Shaping a minibinder for 5-formyltetrahydrofolate cyclo-ligase

A tryptophan is the landmark of this site on 5-formyltetrahydrofolate cyclo-ligase from Alphaproteobacteria. It sits in a helix with a largely nonpolar face, and glutamates lie elsewhere in the site. No binding measurements enter this account: every structure and outcome is computed.

Target sequence: MSEAAAKASLRSLLAQRRSALDPAWRKQASLRLAEQASGLPAPRHGGVVAGYLPIGEEIDPWPLIGVLTGAQCPVAAPVVVGKGRPLEFRILREGEPLEAGVMGTRHPAAGAPVVEPDFLIVPLLGFDRQGYRLGYGGGFYDRTLARLRRQRAIVAAGVAFDEQEVDSLPRGAHDERLDWIVTPTRLLAMSDM

Starting binder, 63 residues: MRELSEETFERFERYVEKYPNYLKFTARHMGVKNPTEEEKKELFRALAEVLERLAEKEEEKER

Structure prediction before any mutation:
């Protein structure tokens, strides 16, 4: 089976696995995720922390981000700006409208300031214990992490339900490794690989 | 269920000031643009529980 076919099969399996989770548990899981905050490195004071605006059945990262940032970090959300391009990040402001984006996403409006985060909370469909993730197939976070890592030290933390773990993901040459994986029950530091 | 003590209420006000991104973005991104008083109380109880568990983890590290 080719790498692409193996990834497509896993995406289908993992999407179904996540869809089977109890909706009430999904809410609790987001709070349990936040309880892992003390084990993560602290974001740089005044540094931008990027979250994502959850769609569908994605785990909600915002309780974790809220606790992690306190009152000391601006927050930003990703914007898809073109196929094959890294993500852009725009400051997320209270009360300001969100715009519909590609693939069912929502993002801050074009007038919001564009920023470069140094701490990113990364969505995923699956992960393994080597720190790799399976995304939705666009390669956006791989390109984004590669670009940011060339420019600065960053923390990339994937967040997931425990049920999104697989034993081993098929890997491409350009797949970027996460620094951390956070679930409702575990905080996994990937630096020990 | 008992009402919040003055000590718990004072901790809530301090936590709201310390964690503005939690309350505002958690409510907004879960589709609650103008939370009712009951919804605010639920978010507060959840935050307090999370913060208490984080404090317990810090105490365990110090032993």
């Amino acid at each position: 089976m080719s790498e692409a076919a193996a990834k497509a099969s896993l995406r289908s399996l993992l999407a179904q696995r996540r869809s089977a989770l109890d909706p009430a548990w999904r809410k609790q899981a987001s709070l349990r995720l936040a309880e892992q905050a003390s084990g993560l490195p602290a974001p740089r004071h005044g540094g931008v922390v990027a979250g994502y605006l959850p769609i569908g059945e994605e785990i909600d990262p915002w309780p974790l981000i809220g606790v992690l940032t306190g009152a000391q970090c601006p927050v930003a959300a990703p914007v898809v700006v073109g196929k094959g391009r890294p993500l852009e990040f725009r400051i997320l402001r209270e009360g300001e409208p969100l715009e519909a984006g590609v693939m069912g996403t929502r993002h801050p409006a074009a007038g919001a300031p564009v920023v470069e985060p140094d701490f990113l909370i990364v969505p995923l469909l699956g992960f393994d214990r080597q720190g790799y993730r399976l995304g939705y197939g666009g390669g956006f976070y791989d390109r984004t992490l590669a670009r940011l890592r060339r420019q600065r030290a960053i923390v990339a933390a994937g967040v997931a339900f425990d049920e999104q773990e697989v034993d081993s993901l098929p890997r491409g040459a350009h797949d970027e490794r996460l620094d951390w994986i956070v679930t409702p029950t575990r905080l996994l530091a990937m630096s020990d690989m | 269920m008992r009402e919040l003590s003055e000590e718990t209420f004072e901790r809530f006000e301090r936590y709201v000031e310390k964690y503005p991104n939690y309350l505002k973005f958690t409510a907004r991104h879960m589709g609650v643009k103008n939370p009712t008083e009951e919804e605010k109380k639920e978010l507060f109880r959840a935050l307090a529980e999370v913060l208490e568990r984080l404090a317990e983890k810090e105490e365990e590290k110090e032993r």

The binder's second helix lies against target Trp62, Pro63 and Gly66, while its third meets target Ala34 and Glu35. Each step makes several replacements in the binder and is compared with the running best, initially the starting design. Replacements carry forward only when the variant ranks higher.

What do K24H, R28V and L54N do? In the second helix, Lys24 forms a salt bridge with target Glu94 and Arg28 hydrogen-bonds to the backbone of target Glu96; third-helix Leu54 grazes target Ser38 and Val67. The variant ranks far lower, with no reliable binding pose. Losing two positive charges near glutamates may contribute.

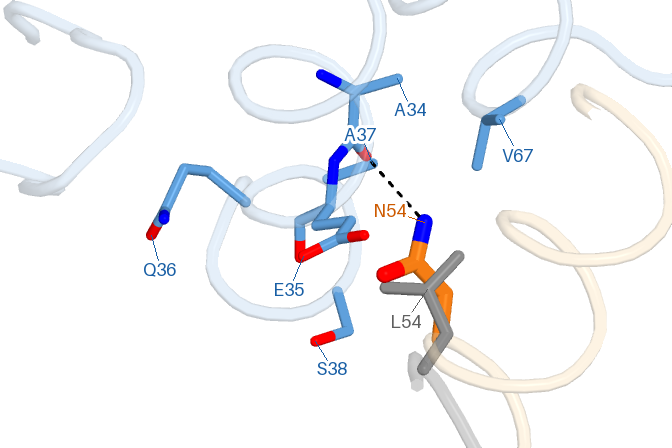
L54N, with the old side chain gray, the new one orange and target residues, including Glu35, Ser38 and Val67, blue. Only one of the repeated predictions is pictured each time, with dashes for its possible hydrogen bonds; the discussion ignores those that don't recur across predictions.

How do F25L, E49L and K61V fare? Second-helix Phe25 rests against target Trp62 and Val75. In the third helix, Glu49 brushes target Arg32 and Lys61 has no lasting contact. The set is predicted to destabilize the complex severely, leaving the binder's placement uncertain. Leucine may be a poor substitute for a ring beside tryptophan.

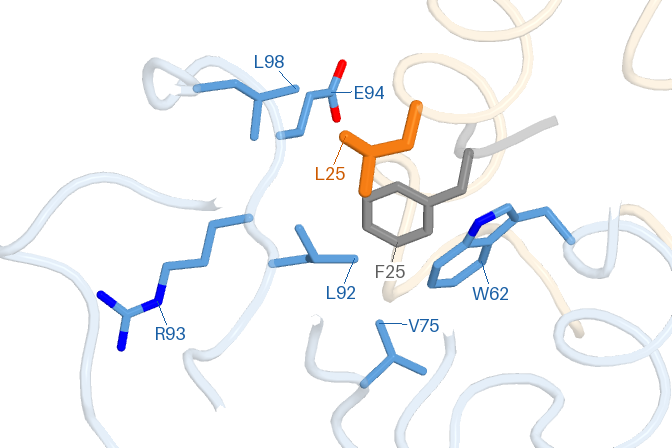
F25L near target Trp62 and Val75.

What about Y19S, K24F and R28S? The binder's loop residue Tyr19 covers target Val67 and Gly70, while Lys24 and Arg28 hold target Glu94 and Glu96. The modelled interface deteriorates sharply, and no convincing pose emerges, plausibly because ring packing and polar links disappear together.

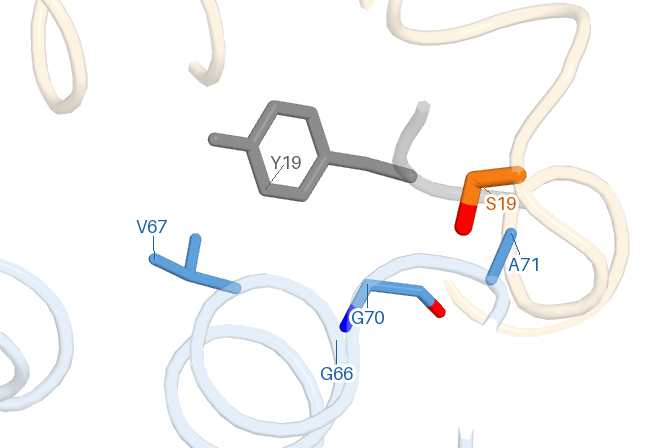
Y19S, overlaid on the earlier pose, near target Val67 and Gly70.

Where do K24E and T26V lead? Lys24 pairs with target Glu94, and second-helix Thr26 just reaches target Pro63. The pair is expected to reduce affinity greatly. The new contacts are uncertain, but turning an attraction into a repulsion is a likely cost.

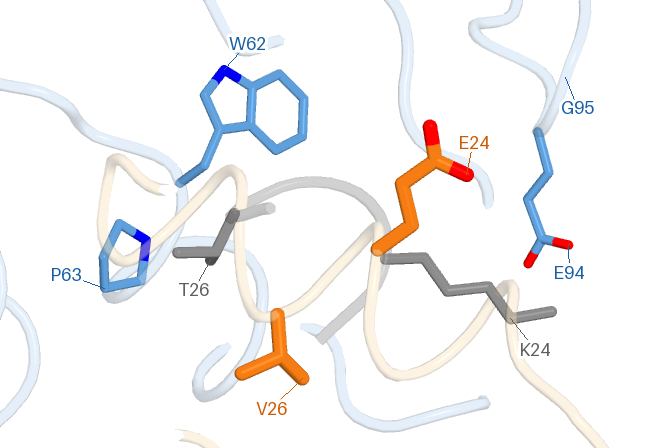
K24E and T26V, overlaid on the earlier pose, near target Pro63 and Glu94.

What follows from L54V and E58H in the third helix? Leu54 skims target Ser38 and Val67, and Glu58 has no steady partner. The ranking holds about level. Val54 leans on target Glu35 and His58 stays free, so a smaller nonpolar residue seems tolerated at position 54.

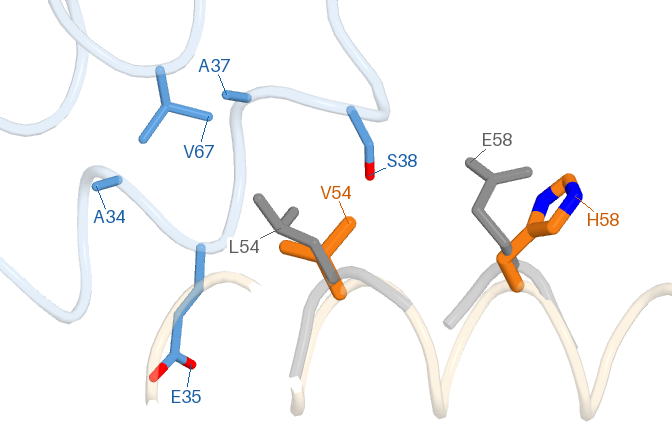
L54V and E58H near target Glu35, Ser38 and Val67.

How does the binder respond to Y19Q and R53Q? Tyr19 lies on target Val67 and Gly70, and third-helix Arg53 forms a salt bridge with target Glu35. The variant ranks much lower and cannot be placed confidently. Glutamine supplies neither a ring nor a charge, and either loss could matter.

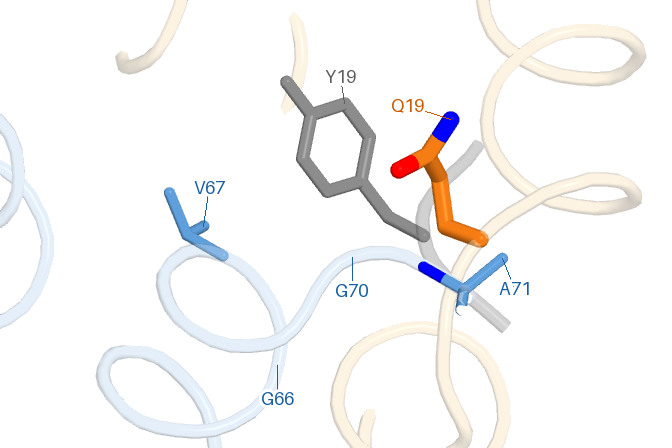
Y19Q, overlaid on the earlier pose, near target Val67 and Gly70.

What comes of E17K, F25K and R28Y? First-helix Glu17 grazes target Ala71, Phe25 meets target Trp62 and Val75, and Arg28 bonds to target Glu96. Predicted affinity falls steeply, without a dependable pose. Putting a charged lysine against nonpolar neighbours is one possible cause.

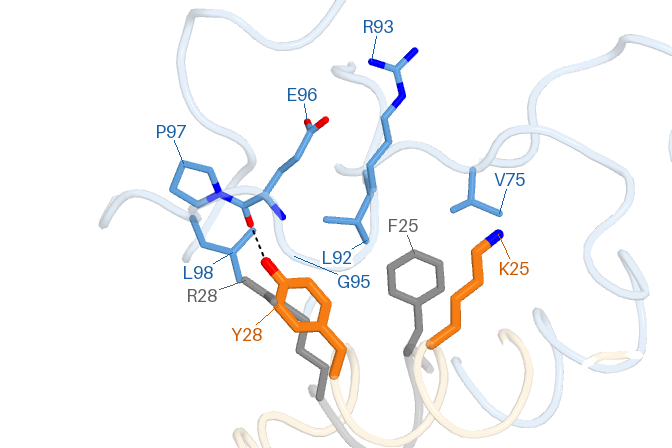
F25K and R28Y near target Val75, Leu92 and Glu96.

And K18Q, F25R and R53M? First-helix Lys18 shares a backbone hydrogen bond with target Ala71, Phe25 contacts target Trp62 and Val75, and Arg53 pairs with target Glu35. The modelled interface deteriorates badly, leaving no trustworthy contacts. Charge at position 25 is again a suspect, though it is not tested alone.

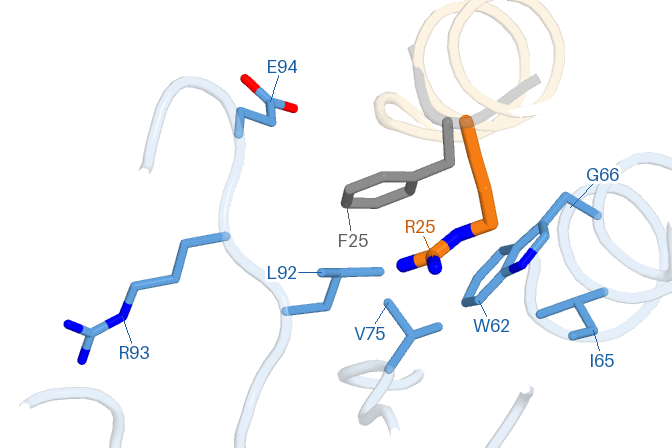
F25R, overlaid on the earlier pose, near target Trp62, Ile65 and Val75.

What happens with F25E, K57R and K61N? Phe25 sits against target Trp62 and Val75, third-helix Lys57 brushes target Ser38, and Lys61 is free. This variant ranks far lower, its position unresolved. The nonpolar patch probably suits a negative charge no better than a positive one.

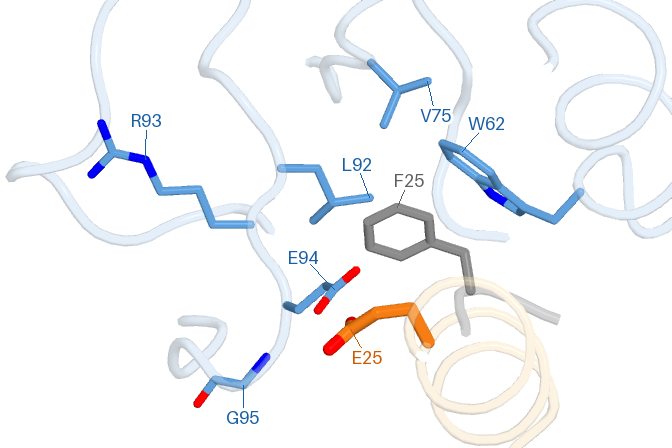
F25E, overlaid on the earlier pose, near target Trp62, Val75 and Glu94.

How do K24R, F25Y and E58I compare? Lys24 pairs with target Glu94, Phe25 rests on target Trp62 and Val75, and Glu58 lacks a partner. Together the replacements are expected to enhance affinity greatly, and the variant becomes the running best. Tyr25 lies against target Trp62, Ile65 and Gly66, Arg24 only skims target Glu94, and Ile58 makes no steady contact.

Elsewhere, binder Arg28 takes over the salt bridge to target Glu94 and binder His29 gains packing against target Leu31. Binder Lys18 loses its backbone bond, and binder Val50 leaves target Glu35. Tyrosine may seat the second helix better while preserving aromatic packing, but the credit belongs to the trio.

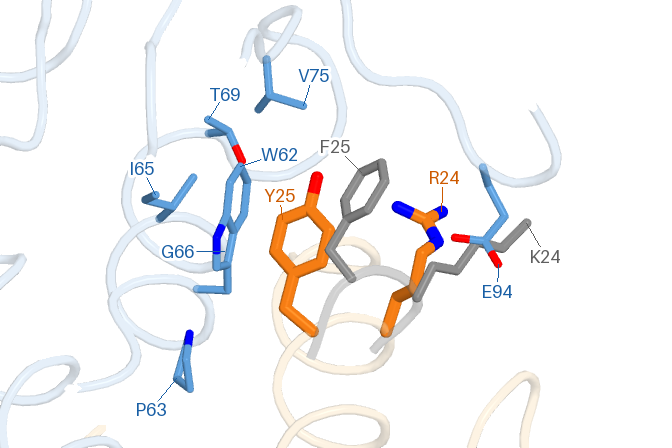
F25Y and K24R near target Trp62, Ile65, Gly66 and Glu94.

What do K18M and Y25S bring? Lys18 now only grazes target Gly70 and Ala71, whereas Tyr25 covers target Trp62, Ile65 and Gly66. The pair is predicted to destabilize the complex heavily, and no clear pose remains. Serine keeps a hydroxyl, which suggests that this group cannot stand in for the ring.

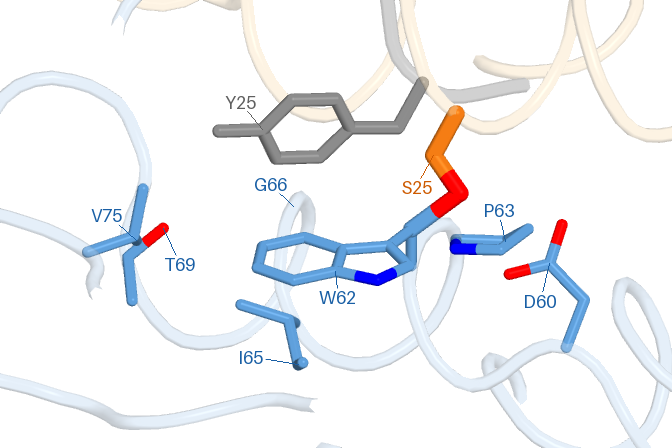
Y25S near target Trp62, Ile65 and Gly66.

What is the effect of H29W and L54G? Second-helix His29 nestles among target Lys27, Ser30, Leu31, Asp60 and Pro63, hydrogen-bonding to the aspartate and the lysine's backbone. Leu54 now rests on target Val67. The design ranks far lower, with uncertain geometry. Tryptophan may overfill the histidine's niche, while glycine removes packing and tends to weaken helices.

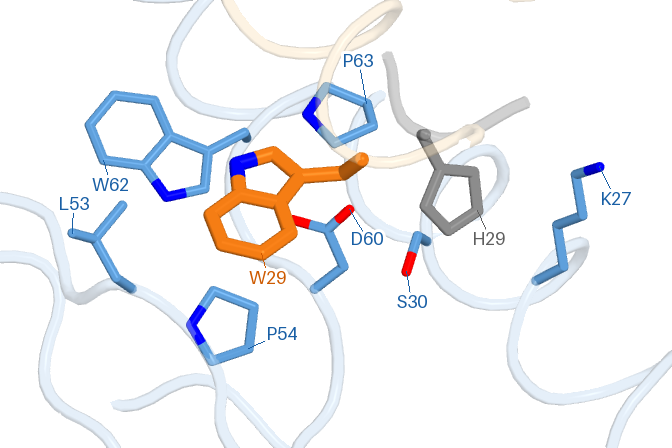
H29W near target Lys27, Asp60 and Pro63.

How about N21I, M30F and L54K? Second-helix Asn21 hydrogen-bonds to target Thr69 and Gly70, Met30 in the same helix touches target Lys27, and Leu54 meets target Val67. Expected affinity drops sharply, and the binder finds no reliable placement. Isoleucine's lack of side-chain hydrogen bonds could explain this, as could the added bulk or charge at the other positions.

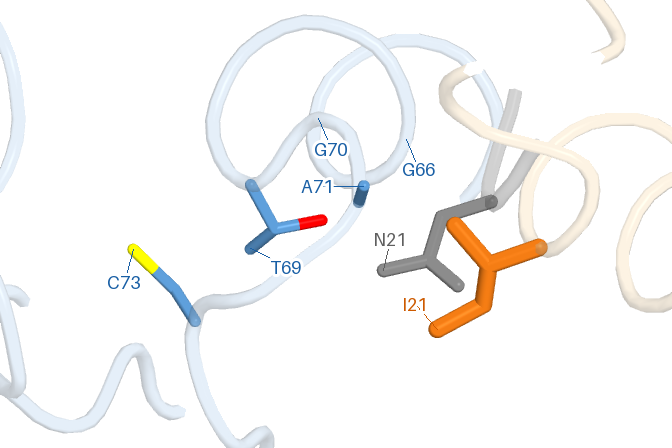
N21I, overlaid on the earlier pose, near target Thr69 and Gly70.

Where do Y15F and K33E take the design? First-helix Tyr15 has no steady target contact, and loop residue Lys33 just reaches target Glu94. The variant ranks higher and becomes the running best. Phe15 also lacks a target partner, and Glu33 sits near the like charge of target Glu94, so the contacts do not explain the gain.

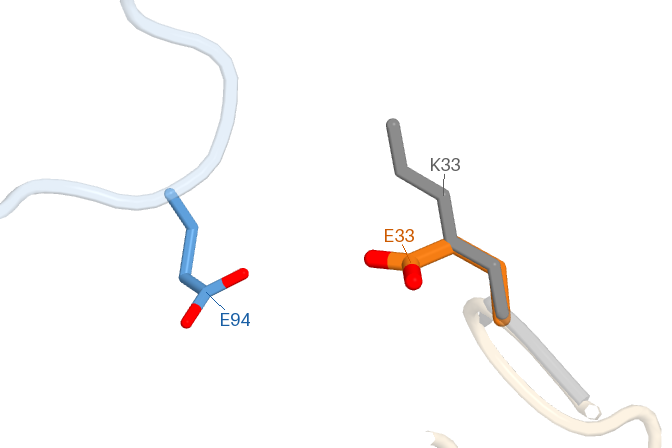
K33E near target Glu94.

How do F9R and R24K play out? First-helix Phe9 has no regular partner on the target, and Arg24 now rests against target Glu94. The modelled interface neither improves nor deteriorates appreciably, so neither replacement is kept. Arg9 likewise stays free, while Lys24 packs against target Glu94 and forms a salt bridge with it. Either positive side chain appears to suit this position beside the glutamate.

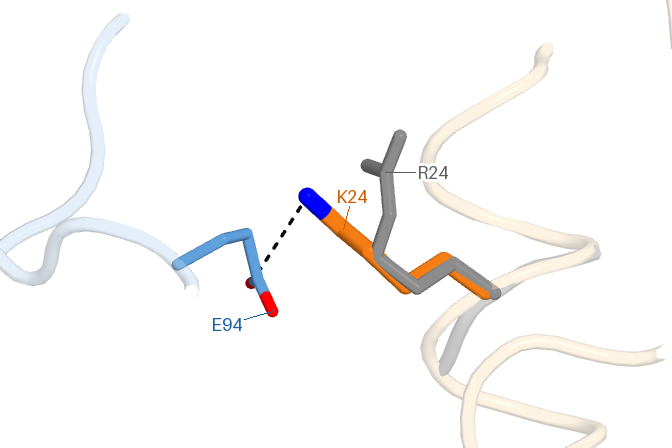
R24K near target Glu94.

What results from E49D and A55V? Neither third-helix residue consistently touches the target in the running best. The modelled interface improves, and both replacements are kept. The new side chains have no steady target contact either, but binder Ile58 now meets target Ser38 while binder His29 leaves target Ser30. The benefit may be indirect, perhaps a small shift of the helix.

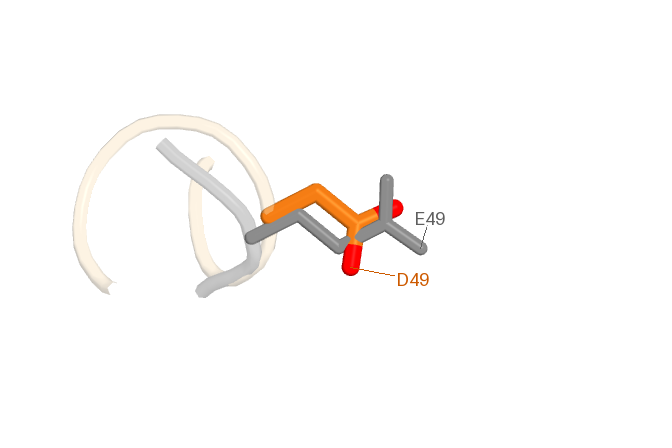
E49D, with no target residue close enough to draw.

What is the outcome of L47A and R53T? Third-helix Leu47 brushes target Leu31, and Arg53 bridges to target Glu35 while lying near the like-charged target Arg32. Predicted affinity is essentially unchanged, so the running best stands. Ala47 still brushes target Leu31, and Thr53 touches target Glu35. Binder Val50 and His29 gain contacts, while binder Lys57 parts from target Glu35. New packing and reduced repulsion may offset the lost salt bridge.

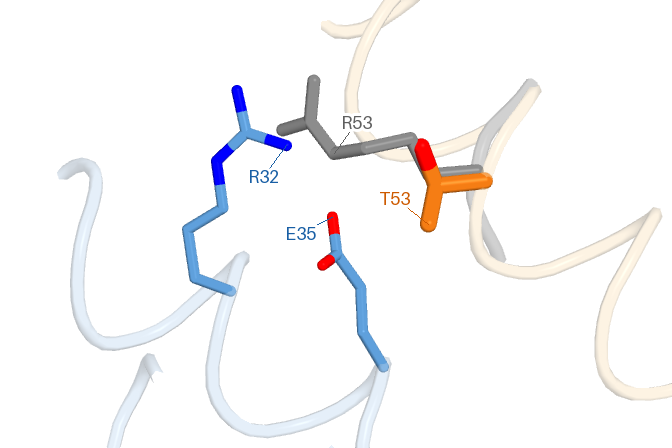
R53T near target Arg32 and Glu35.

What do K57R and K61N offer? Lys57 leans on target Glu35, and Lys61 now touches target Ser38 and hydrogen-bonds to its backbone. The variant ranks about the same and is not kept. Arg57 adds a bond to the backbone of target Glu35, while Asn61 keeps the packing but loses its bond, apparently an even trade.

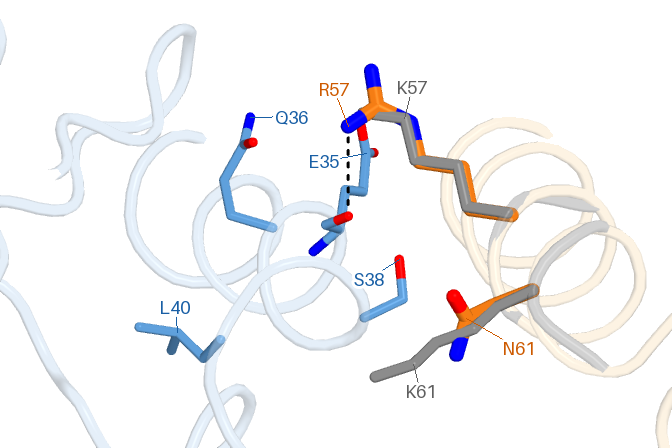
K57R and K61N near target Glu35 and Ser38.

The overall best carries Y15F, K24R, F25Y, K33E, E49D, A55V and E58I, and ranks far higher than the start, with a confidently predicted interface.

Final sequence: MRELSEETFERFERFVEKYPNYLRYTARHMGVENPTEEEKKELFRALADVLERLVEKIEEKER

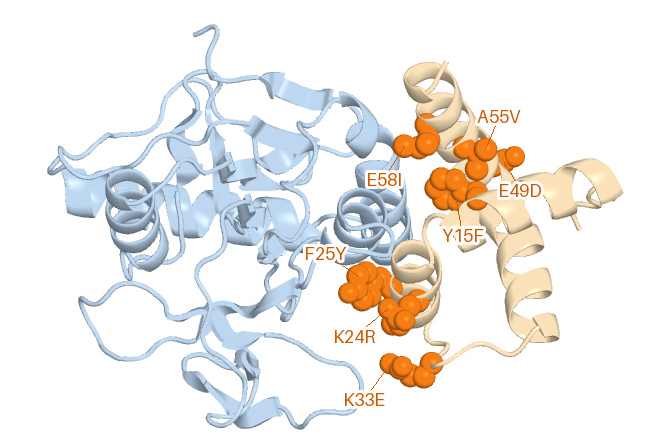
The final complex, with the target pale blue, the binder pale orange and side chains that differ from the start as orange spheres.

The predictions favor an interface built around the binder's second helix. Position 25 wants an aromatic ring against target Trp62, tyrosine in the best design. Compact hydrogen-bonding residues flank it: Asn21 for target Thr69 and Gly70, and His29 for target Lys27 and Asp60. Positive side chains at binder positions 24 and 28 suit target Glu94. Binder Tyr19, Tyr22, Leu54 and Ile58 supply aromatic and aliphatic packing around target Val67, while the polar contacts at binder positions 53, 57 and 61 appear more negotiable.

The predictions disfavor charged, small or aliphatic residues at binder position 25, losing the ring at 19 or the positive charges at 24 and 28, isoleucine at 21, tryptophan at 29, and glycine or polar residues at 54. Each of these warnings comes from replacements made in combination, so the repeated pattern at position 25 is the best supported.